Researcher: The site on this target, an NADH-dependent flavin reductase from Actinomycetes, mixes hydrophobic side chains with charged loops and exposed backbone. How can a minibinder cover the greasy parts while satisfying the polar ones?

The target sequence is: MAAEVTPEEFRNAMARFPSGVVVVTASCEDDTPRGFTASSFCSVSLEPPLVLVCLADAADSSAVFARCDHFAVSVLAPEHQPLALLFATKGADKFSDALLQPSPFGLPTVREAPVQLDCAAYARYPAGDHTILIGRVTGVRLGEGSPMVYCEREFRRLC

The starting binder is: SDDDDDDKVKVFVFHFIKVKVKSGNPTLTEEEFDAIKKEVEKIVEKIVKELGGDDNVEDLEPEFPLPGLNIFAYKFKDKDGNSHQYIVQVQPER

This is the structural model for those sequences.
Amino acid sequence: MAAEVTPEEFRNAMARFPSGVVVVTASCEDDTPRGFTASSFCSVSLEPPLVLVCLADAADSSAVFARCDHFAVSVLAPEHQPLALLFATKGADKFSDALLQPSPFGLPTVREAPVQLDCAAYARYPAGDHTILIGRVTGVRLGEGSPMVYCEREFRRLC
Amino acid sequence: SDDDDDDKVKVFVFHFIKVKVKSGNPTLTEEEFDAIKKEVEKIVEKIVKELGGDDNVEDLEPEFPLPGLNIFAYKFKDKDGNSHQYIVQVQPER
């Protein structure tokens, strides 16, 4: 039996990588919204315009994201720290917050987010205890605020 | 508007608390985290009593969204049926 990297060691290492923070949202077939916080967001392709985000298979929202045809991505500003925490908490009442607003396609987005993306689900790839969700970006909205950074277990501003 | 005869409106109250802890280490130990959680729990229990809430306080657990995020949360309803959520982030002070 070989020694392996523990989850704690891995989390500690990843906490030193500075990242943006997103909230990803979708709706069930009955229009019930679901969403999660992630730092595992990046661009994938320019033509077609693709992004990815990684979702824990154990997350409450995983079943919705396994089947959804569309989802929205909101890049958070420092003022959105409460939402980042809210969408990181199992069982929380996530969708009654006044900082959420509907996208043109009826999905919840974060009001005044620096970036809002509308995505069509493009592909899904299992990877360990997560699923890599690829979205084709079909709409882009840019806000005036600066993005939030998560690094060293802290939410920080740029400059 | 005359609210005595109207349908009752449910309100969701969100409370976000950041607790900074002086520690010799850049990360909190499990013991330090649990001690802070117990102190906040006492405060929440007092608030529940003051708001006339029932004994149905839910202890909410984190997901795996951000590496090393230390949070805990509680949810309860007050005497008027309004939902209260306390989400607490704990971090070491540098």
């Amino acid at each position: 039996m070989a020694a392996e990297v523990t989850p704690e060691e891995f989390r500690n290492a990843m906490a030193r990588f500075p990242s943006g923070v997103v909230v990803v949202t979708a709706s069930c077939e009955d229009d019930t919204p679901r969403g999660f916080t992630a730092s595992s967001f990046c661009s994938v392709s320019l033509e077609p315009p693709l992004v990815l985000v990684c979702l824990a298979d154990a997350a409450d929202s995983s079943a919705v994201f396994a089947r959804c045809d569309h989802f929205a991505v909101s890049v958070l500003a420092p003022e959105h720290q409460p939402l980042a925490l809210l969408f990181a908490t199992k069982g929380a009442d996530k969708f009654s917050d006044a900082l959420l607003q509907p996208s043109p396609f009826g999905l919840p987005t974060v009001r005044e987010a620096p970036v809002q993306l509308d995505c069509a689900a493009y592909a899904r790839y299992p990877a360990g205890d997560h699923t890599i969700l690829i979205g084709r970006v079909t709409g882009v909205r840019l806000g005036e605020g600066s993005p939030m950074v998560y690094c060293e277990r802290e939410f920080r501003r740029l400059c | 508007s005359d609210d005595d005869d109207d349908d009752k409106v449910k309100v969701f109250v969100f409370h976000f608390i950041k607790v900074k802890v002086k520690s010799g280490n850049p990360t909190l130990t499990e013991e330090e985290f649990d001690a802070i959680k117990k102190e906040v729990e006492k405060i929440v229990e007092k608030i529940v009593k003051e708001l006339g809430g029932d004994d149905n306080v839910e202890d909410l657990e984190p997901e795996f969204p951000l590496p090393g995020l230390n949070i805990f949360a509680y949810k309860f309803k007050d005497k008027d049926g309004n939902s209260h959520q306390y989400i607490v982030q704990v971090q070491p002070e540098r």

Modeller: All structures and binding effects here are computed, not measured. In the starting model, binder L66 lies against target V21, Y150 and F155, while the binder's strands cover the target from Q81 to S96. Each step mutates the template, the best binder so far.

Researcher: Where does the variant with E63Y, I71M and Q89V land relative to the template?

Modeller: Below it, as predicted. Loop residue 63 keeps its backbone bond to target A88 but leaves K90. Strand residue M71 moves from target A88 to L85, which V89 also touches, while binder L69 loses L85. No single mutation can be blamed.

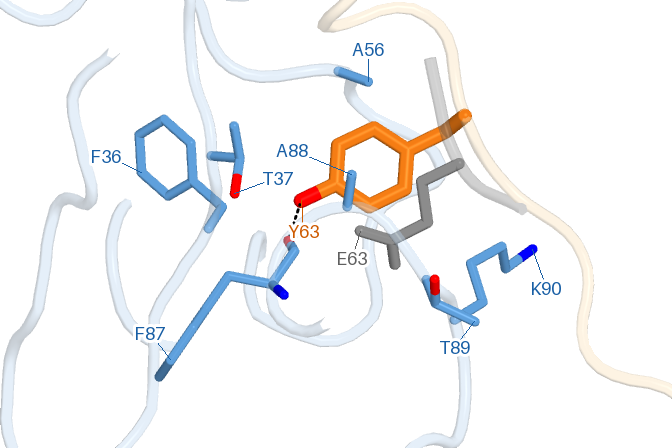
E63Y near target F87, A88 and K90, with the old side chain gray, the new one orange and target residues blue. The close-ups each come from a single predicted structure, whose polar contacts are dashed; the text follows the consensus of the predictions, so the two can differ.

Researcher: How does binding shift, if at all, with F14E?

Modeller: It isn't predicted to shift appreciably. This first-strand position trades packing on target L86 and S96 for a place beside D97, a like charge. That sounds unfavorable, so the contacts don't explain the tolerance. The template keeps F14.

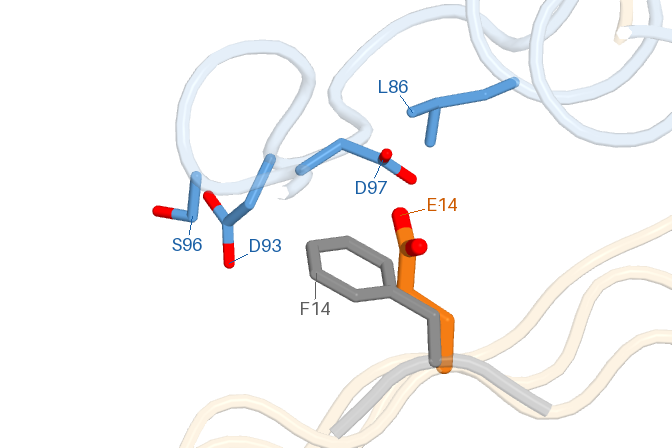
F14E with target L86, D93, S96 and D97.

Researcher: Gain, loss or no change from F12W, L60I and E61L?

Modeller: A predicted loss. In the template, F12 rests on target D93 and S96, L60 covers T89, G91 and A92, and E61 pairs backbones with K90. The variant has no reliable placement, so its contacts are unknown.

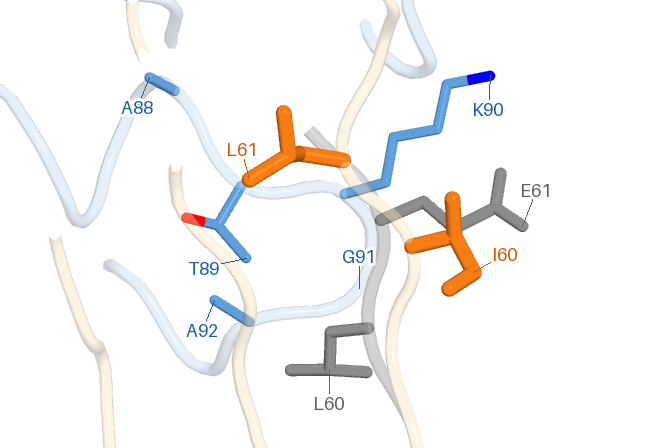
L60I and E61L laid onto the earlier pose, beside target A88 through A92.

Researcher: What's the likely effect of L69F?

Modeller: Likely a loss in binding. Loop residue L69 nestles against target L85 and F155, and its backbone bonds to Y150. The variant cannot be docked with confidence; perhaps a rigid ring is too bulky there.

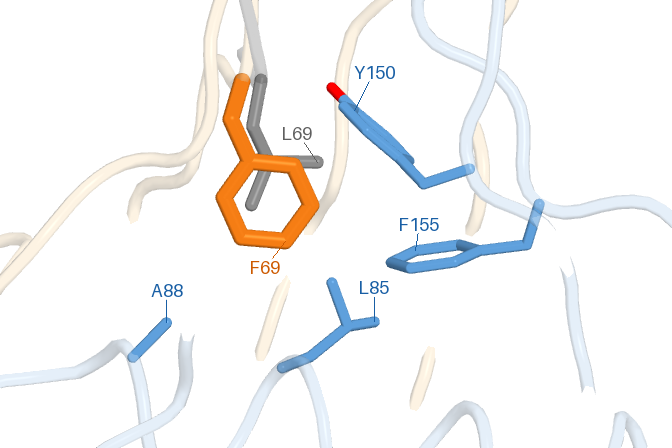
L69F with target L85, A88, Y150 and F155.

Researcher: Is combining F16V, K75R and I87V neutral for binding?

Modeller: No, it's predicted to be detrimental. Among these strand residues, V16 adds target L85 to its P82 contact. R75 still bonds to the backbone of target G91 but lacks lysine's salt bridge to D93, and the shorter V87 keeps target L85 but loses L86. Either missing contact could matter.

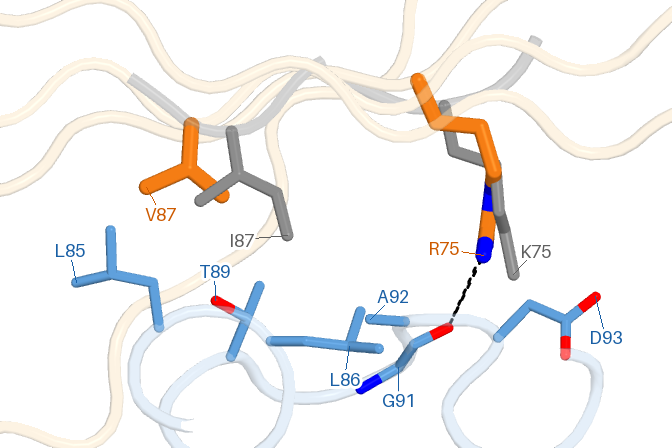
K75R and I87V with target L85, L86, G91 and D93.

Researcher: Where does Q89R land against the template?

Modeller: On par, by prediction. This fourth-strand glutamine only grazes the target. Arginine forms a salt bridge to target E154, bonds to Q81 and the R153 backbone, and lies against F155, while binder K18 loses its bond to Q81. Exposed polar contacts may barely repay the water they displace. Q89 stays.

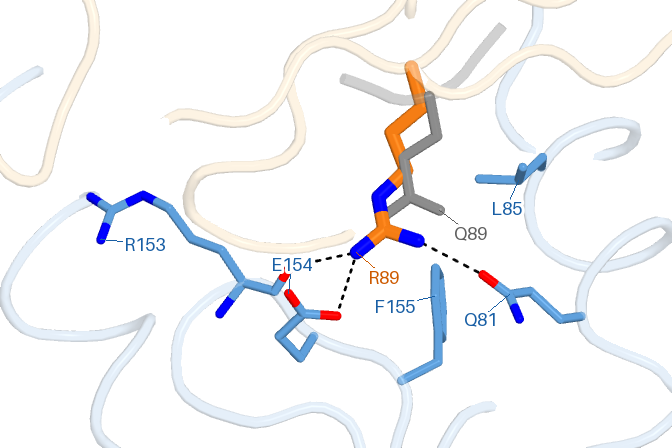
Q89R with target Q81, R153, E154 and F155.

Researcher: Does binding shift with L60D, E63D and P67Y?

Modeller: It shifts downward in the prediction, with no trustworthy pose. The mutations put a charge where leucine covers target T89, G91 and A92, shorten the side chain lying on K90, and replace the proline touching M14, A15 and Y150. Their effects can't be separated.

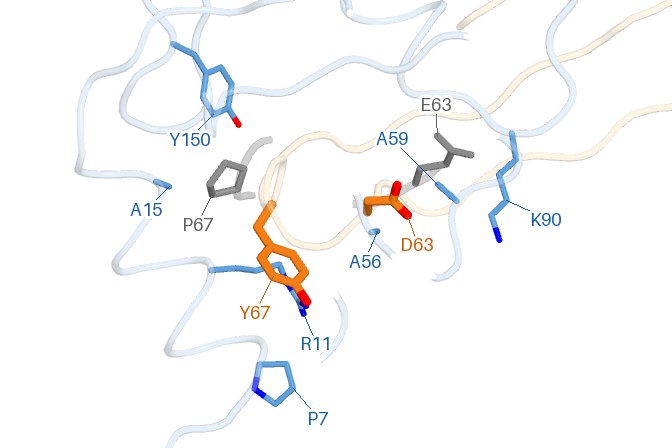
E63D and P67Y laid onto the earlier pose, near target A15, A59, K90 and Y150.

Researcher: Gain, loss or no change from T27D?

Modeller: No predicted change. The loop threonine hardly reaches the target, whereas aspartate hydrogen-bonds to target N12 and pairs with R153. Water may compete too well at this edge for that to count. The template keeps T27.

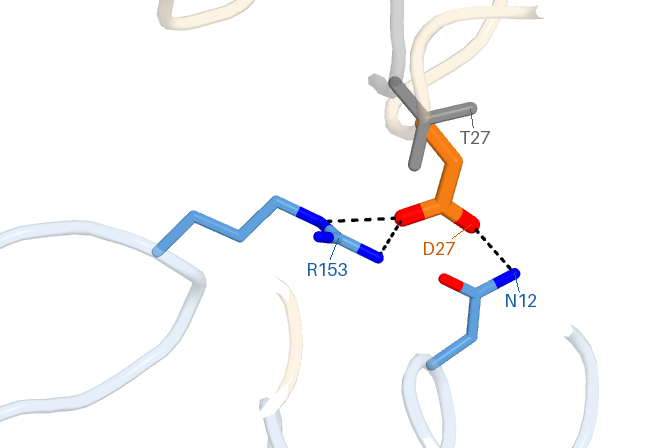
T27D with target N12 and R153.

Researcher: What should we expect from H15V?

Modeller: Likely a gain in binding. Neither residue makes steady target contact, but neighbors rearrange: binder K10 gains a salt bridge to target D93, F14 moves from target L86 to P82, and F16 from P82 to Q81. Valine favors beta structure, so it may settle the first strand. H15V enters the template.

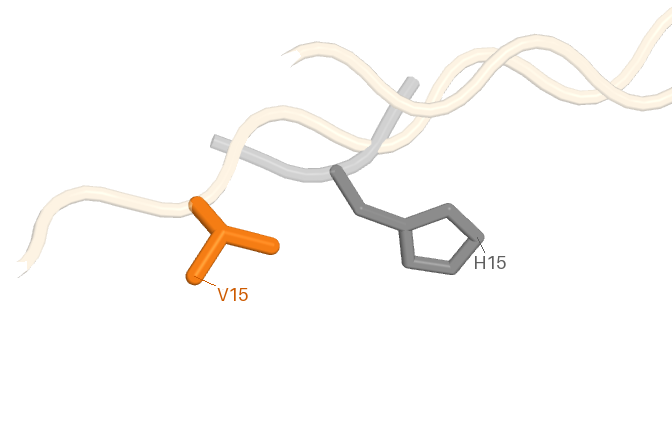
H15V, with the old binder laid onto the new pose and no target residue close enough to draw.

Researcher: Are F14I, Q91M and P92I neutral together?

Modeller: No, the prediction is detrimental. I14 adds target L85 to its P82 contact, but on the fourth strand M91 remains marginal and I92 gives up proline's packing on target R153. Binder F12 also leaves target D93 and S96. The new hydrophobic contact apparently doesn't compensate.

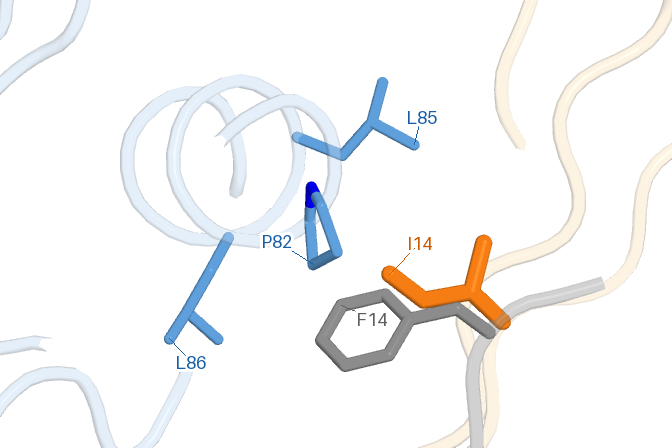
F14I with target P82, L85 and L86.

Researcher: Where do E61R, L66D and P67M put the binder?

Modeller: Far below the template, as modelled. R61 retains the backbone bond to target K90, and M67 the one to Y150. But L66's broad packing on target V21, T37, A38, S39, Y150 and F155 gives way to aspartate's hydrogen bond with H130. Putting a charge in that largely hydrophobic seat is my main suspect, though it isn't isolated.

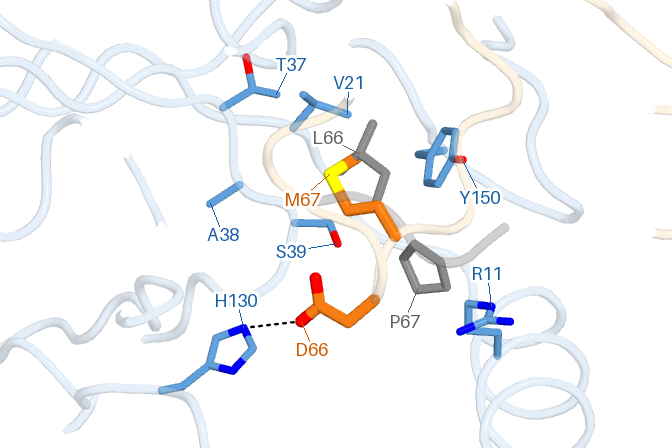
P67M and L66D with target V21, T37, S39, H130 and Y150.

Researcher: How does binding shift with F16V, E63K and P65K?

Modeller: Sharply downward, by prediction, and no dependable pose emerges. In the template, F16 touches target Q81 and L85, E63 lies on A59, A88 and K90, and P65 on T37 and A88. Two new lysines near target K90 and K94 might be repelled or crowded.

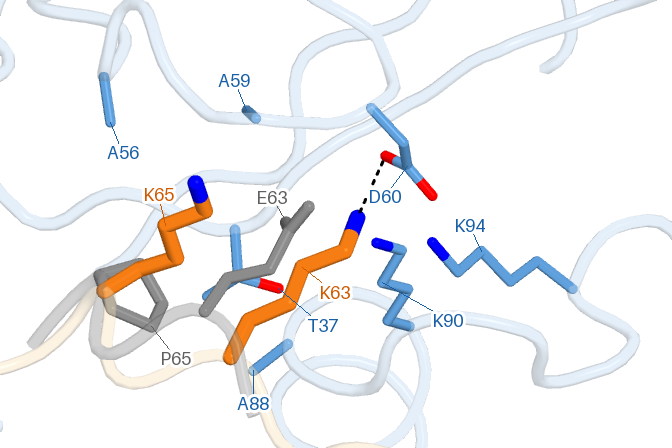
E63K and P65K with target T37, D60, A88, K90 and K94.

Researcher: Gain, loss or no change from L60F?

Modeller: A large predicted loss. On the second strand, phenylalanine keeps target T89 and G91 but exchanges A92 for K90. Binder E61 stops packing on target K90, and E63 on A88. The ring seems to fit this loop poorly and disturb its neighbors.

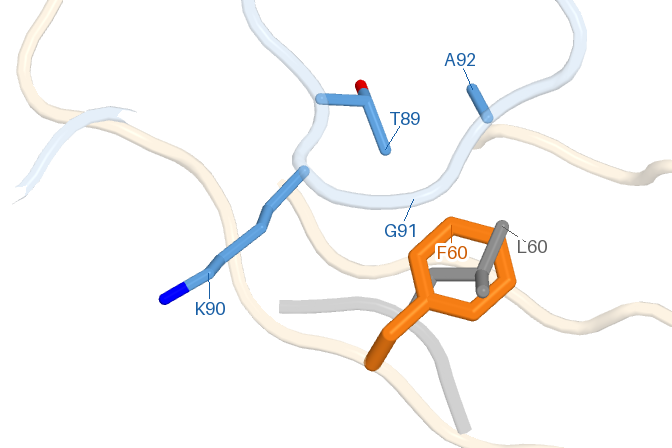
L60F with target T89, K90, G91 and A92.

Researcher: What's the likely effect of G52A, P67Y and Q89P?

Modeller: Likely a loss. Loop position 52 makes no steady contact either way. Y67 reaches target R11 and keeps the backbone bond to Y150, but no longer packs on it. P89 retains target L85 while losing Q81 and F155, and proline, lacking an amide hydrogen, may also disrupt the strand.

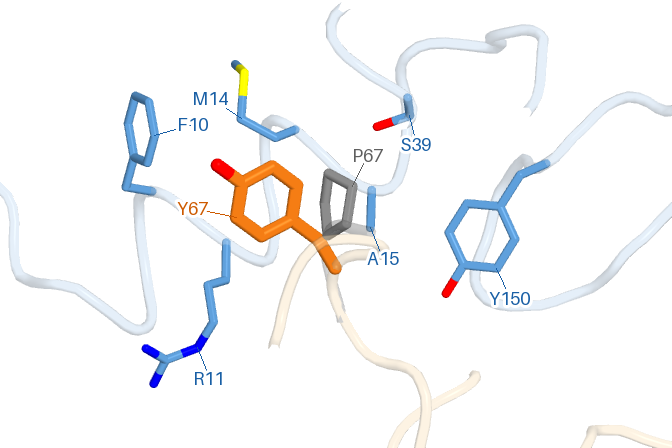
P67Y with target R11, M14, A15 and Y150.

Researcher: Is the combination of K10V, F12N and P65G neutral?

Modeller: No, it's predicted to be beneficial. V10 replaces lysine's polar bonds to target D93 and S96 with packing, occupying surface that N12 vacates. G65 gives up proline's contacts with target T37 and A88 but hydrogen-bonds through its backbone to S39, plausibly helped by glycine's flexibility and free amide. Binder E63 also gains a salt bridge to target K94. All three mutations carry forward and share the credit.

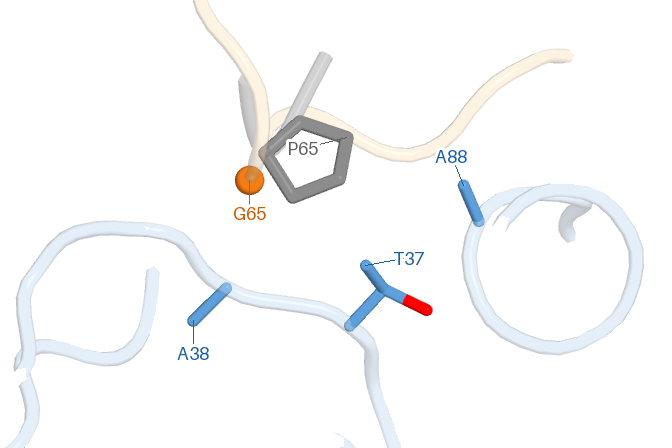
P65G with target T37, A38 and A88.

Researcher: Where does the variant with L60F, I71Y and Q85N land?

Modeller: Far below the template in the prediction. Y71 adds hydrogen bonds to target A88 and T89, but F60 now touches only K90, and the shorter N85 loses its bond to the target D93 backbone. Binder E61's backbone pairing with target K90 goes too. L60F alone is already costly, so tyrosine needn't be at fault.

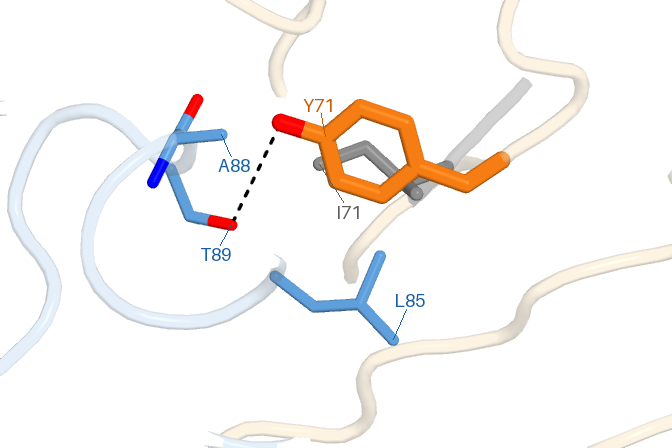
I71Y with target L85, A88 and T89.

Researcher: How does binding shift with F16V, P26L and I71L?

Modeller: It's predicted to shift upward. V16 largely withdraws from target Q81 and L85, while loop residue L26 reaches E152, which proline does not. L71 trades target A88 for L85 and T89, and binder I87 picks up L85 too. Better packing around that leucine may explain it, though no mutation is isolated. All three join the template.

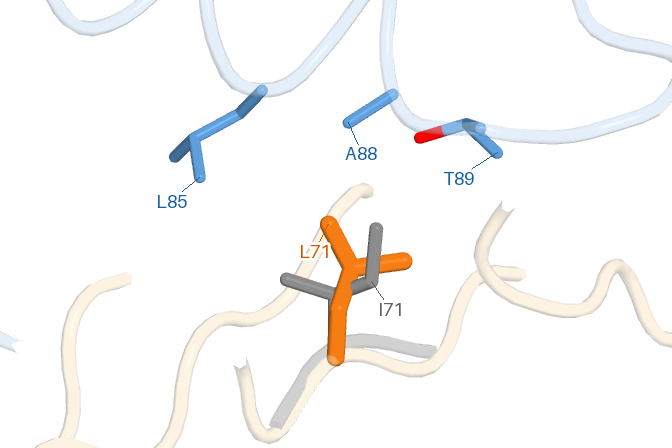
I71L with target L85, A88 and T89.

Researcher: Which design is best overall?

Modeller: This latest template, carrying K10V, F12N, H15V, F16V, P26L, P65G and I71L. It is predicted to bind far better than the start, with a confidently modelled interface.

Its sequence is: SDDDDDDKVVVNVFVVIKVKVKSGNLTLTEEEFDAIKKEVEKIVEKIVKELGGDDNVEDLEPEFGLPGLNLFAYKFKDKDGNSHQYIVQVQPER

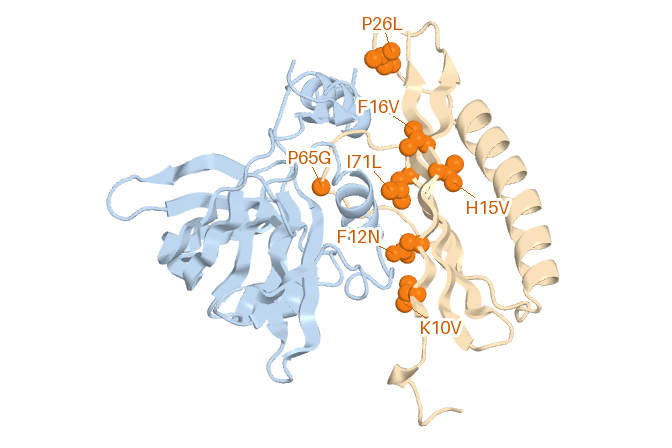
The final complex, with the target pale blue, the binder pale orange and side chains that differ from the start as orange spheres.

Researcher: What does this target want from a binder?

Modeller: The predictions favor well-fitted aliphatic side chains: binder L60 over target T89, G91 and A92, L66 against V21, Y150 and F155, and L69, L71 and I87 around L85. Valine suits strand position 15, and the best design also has valine at 10, against target D93 and S96.

Backbone hydrogen bonds hold the binder's loop: E61 to target K90, E63 to A88, G65 to S39, and P67 and L69 to Y150. The favored design keeps glycine at 65, an acid at 63 for target K94, and glutamine at 85 to reach the D93 backbone.

The predictions argue against phenylalanine at 60 or 69 and, less certainly because those mutations come in groups, against aspartate at 66, lysines at 63 and 65, or replacing P67. Extra salt bridges from positions 27 and 89 bring no predicted gain.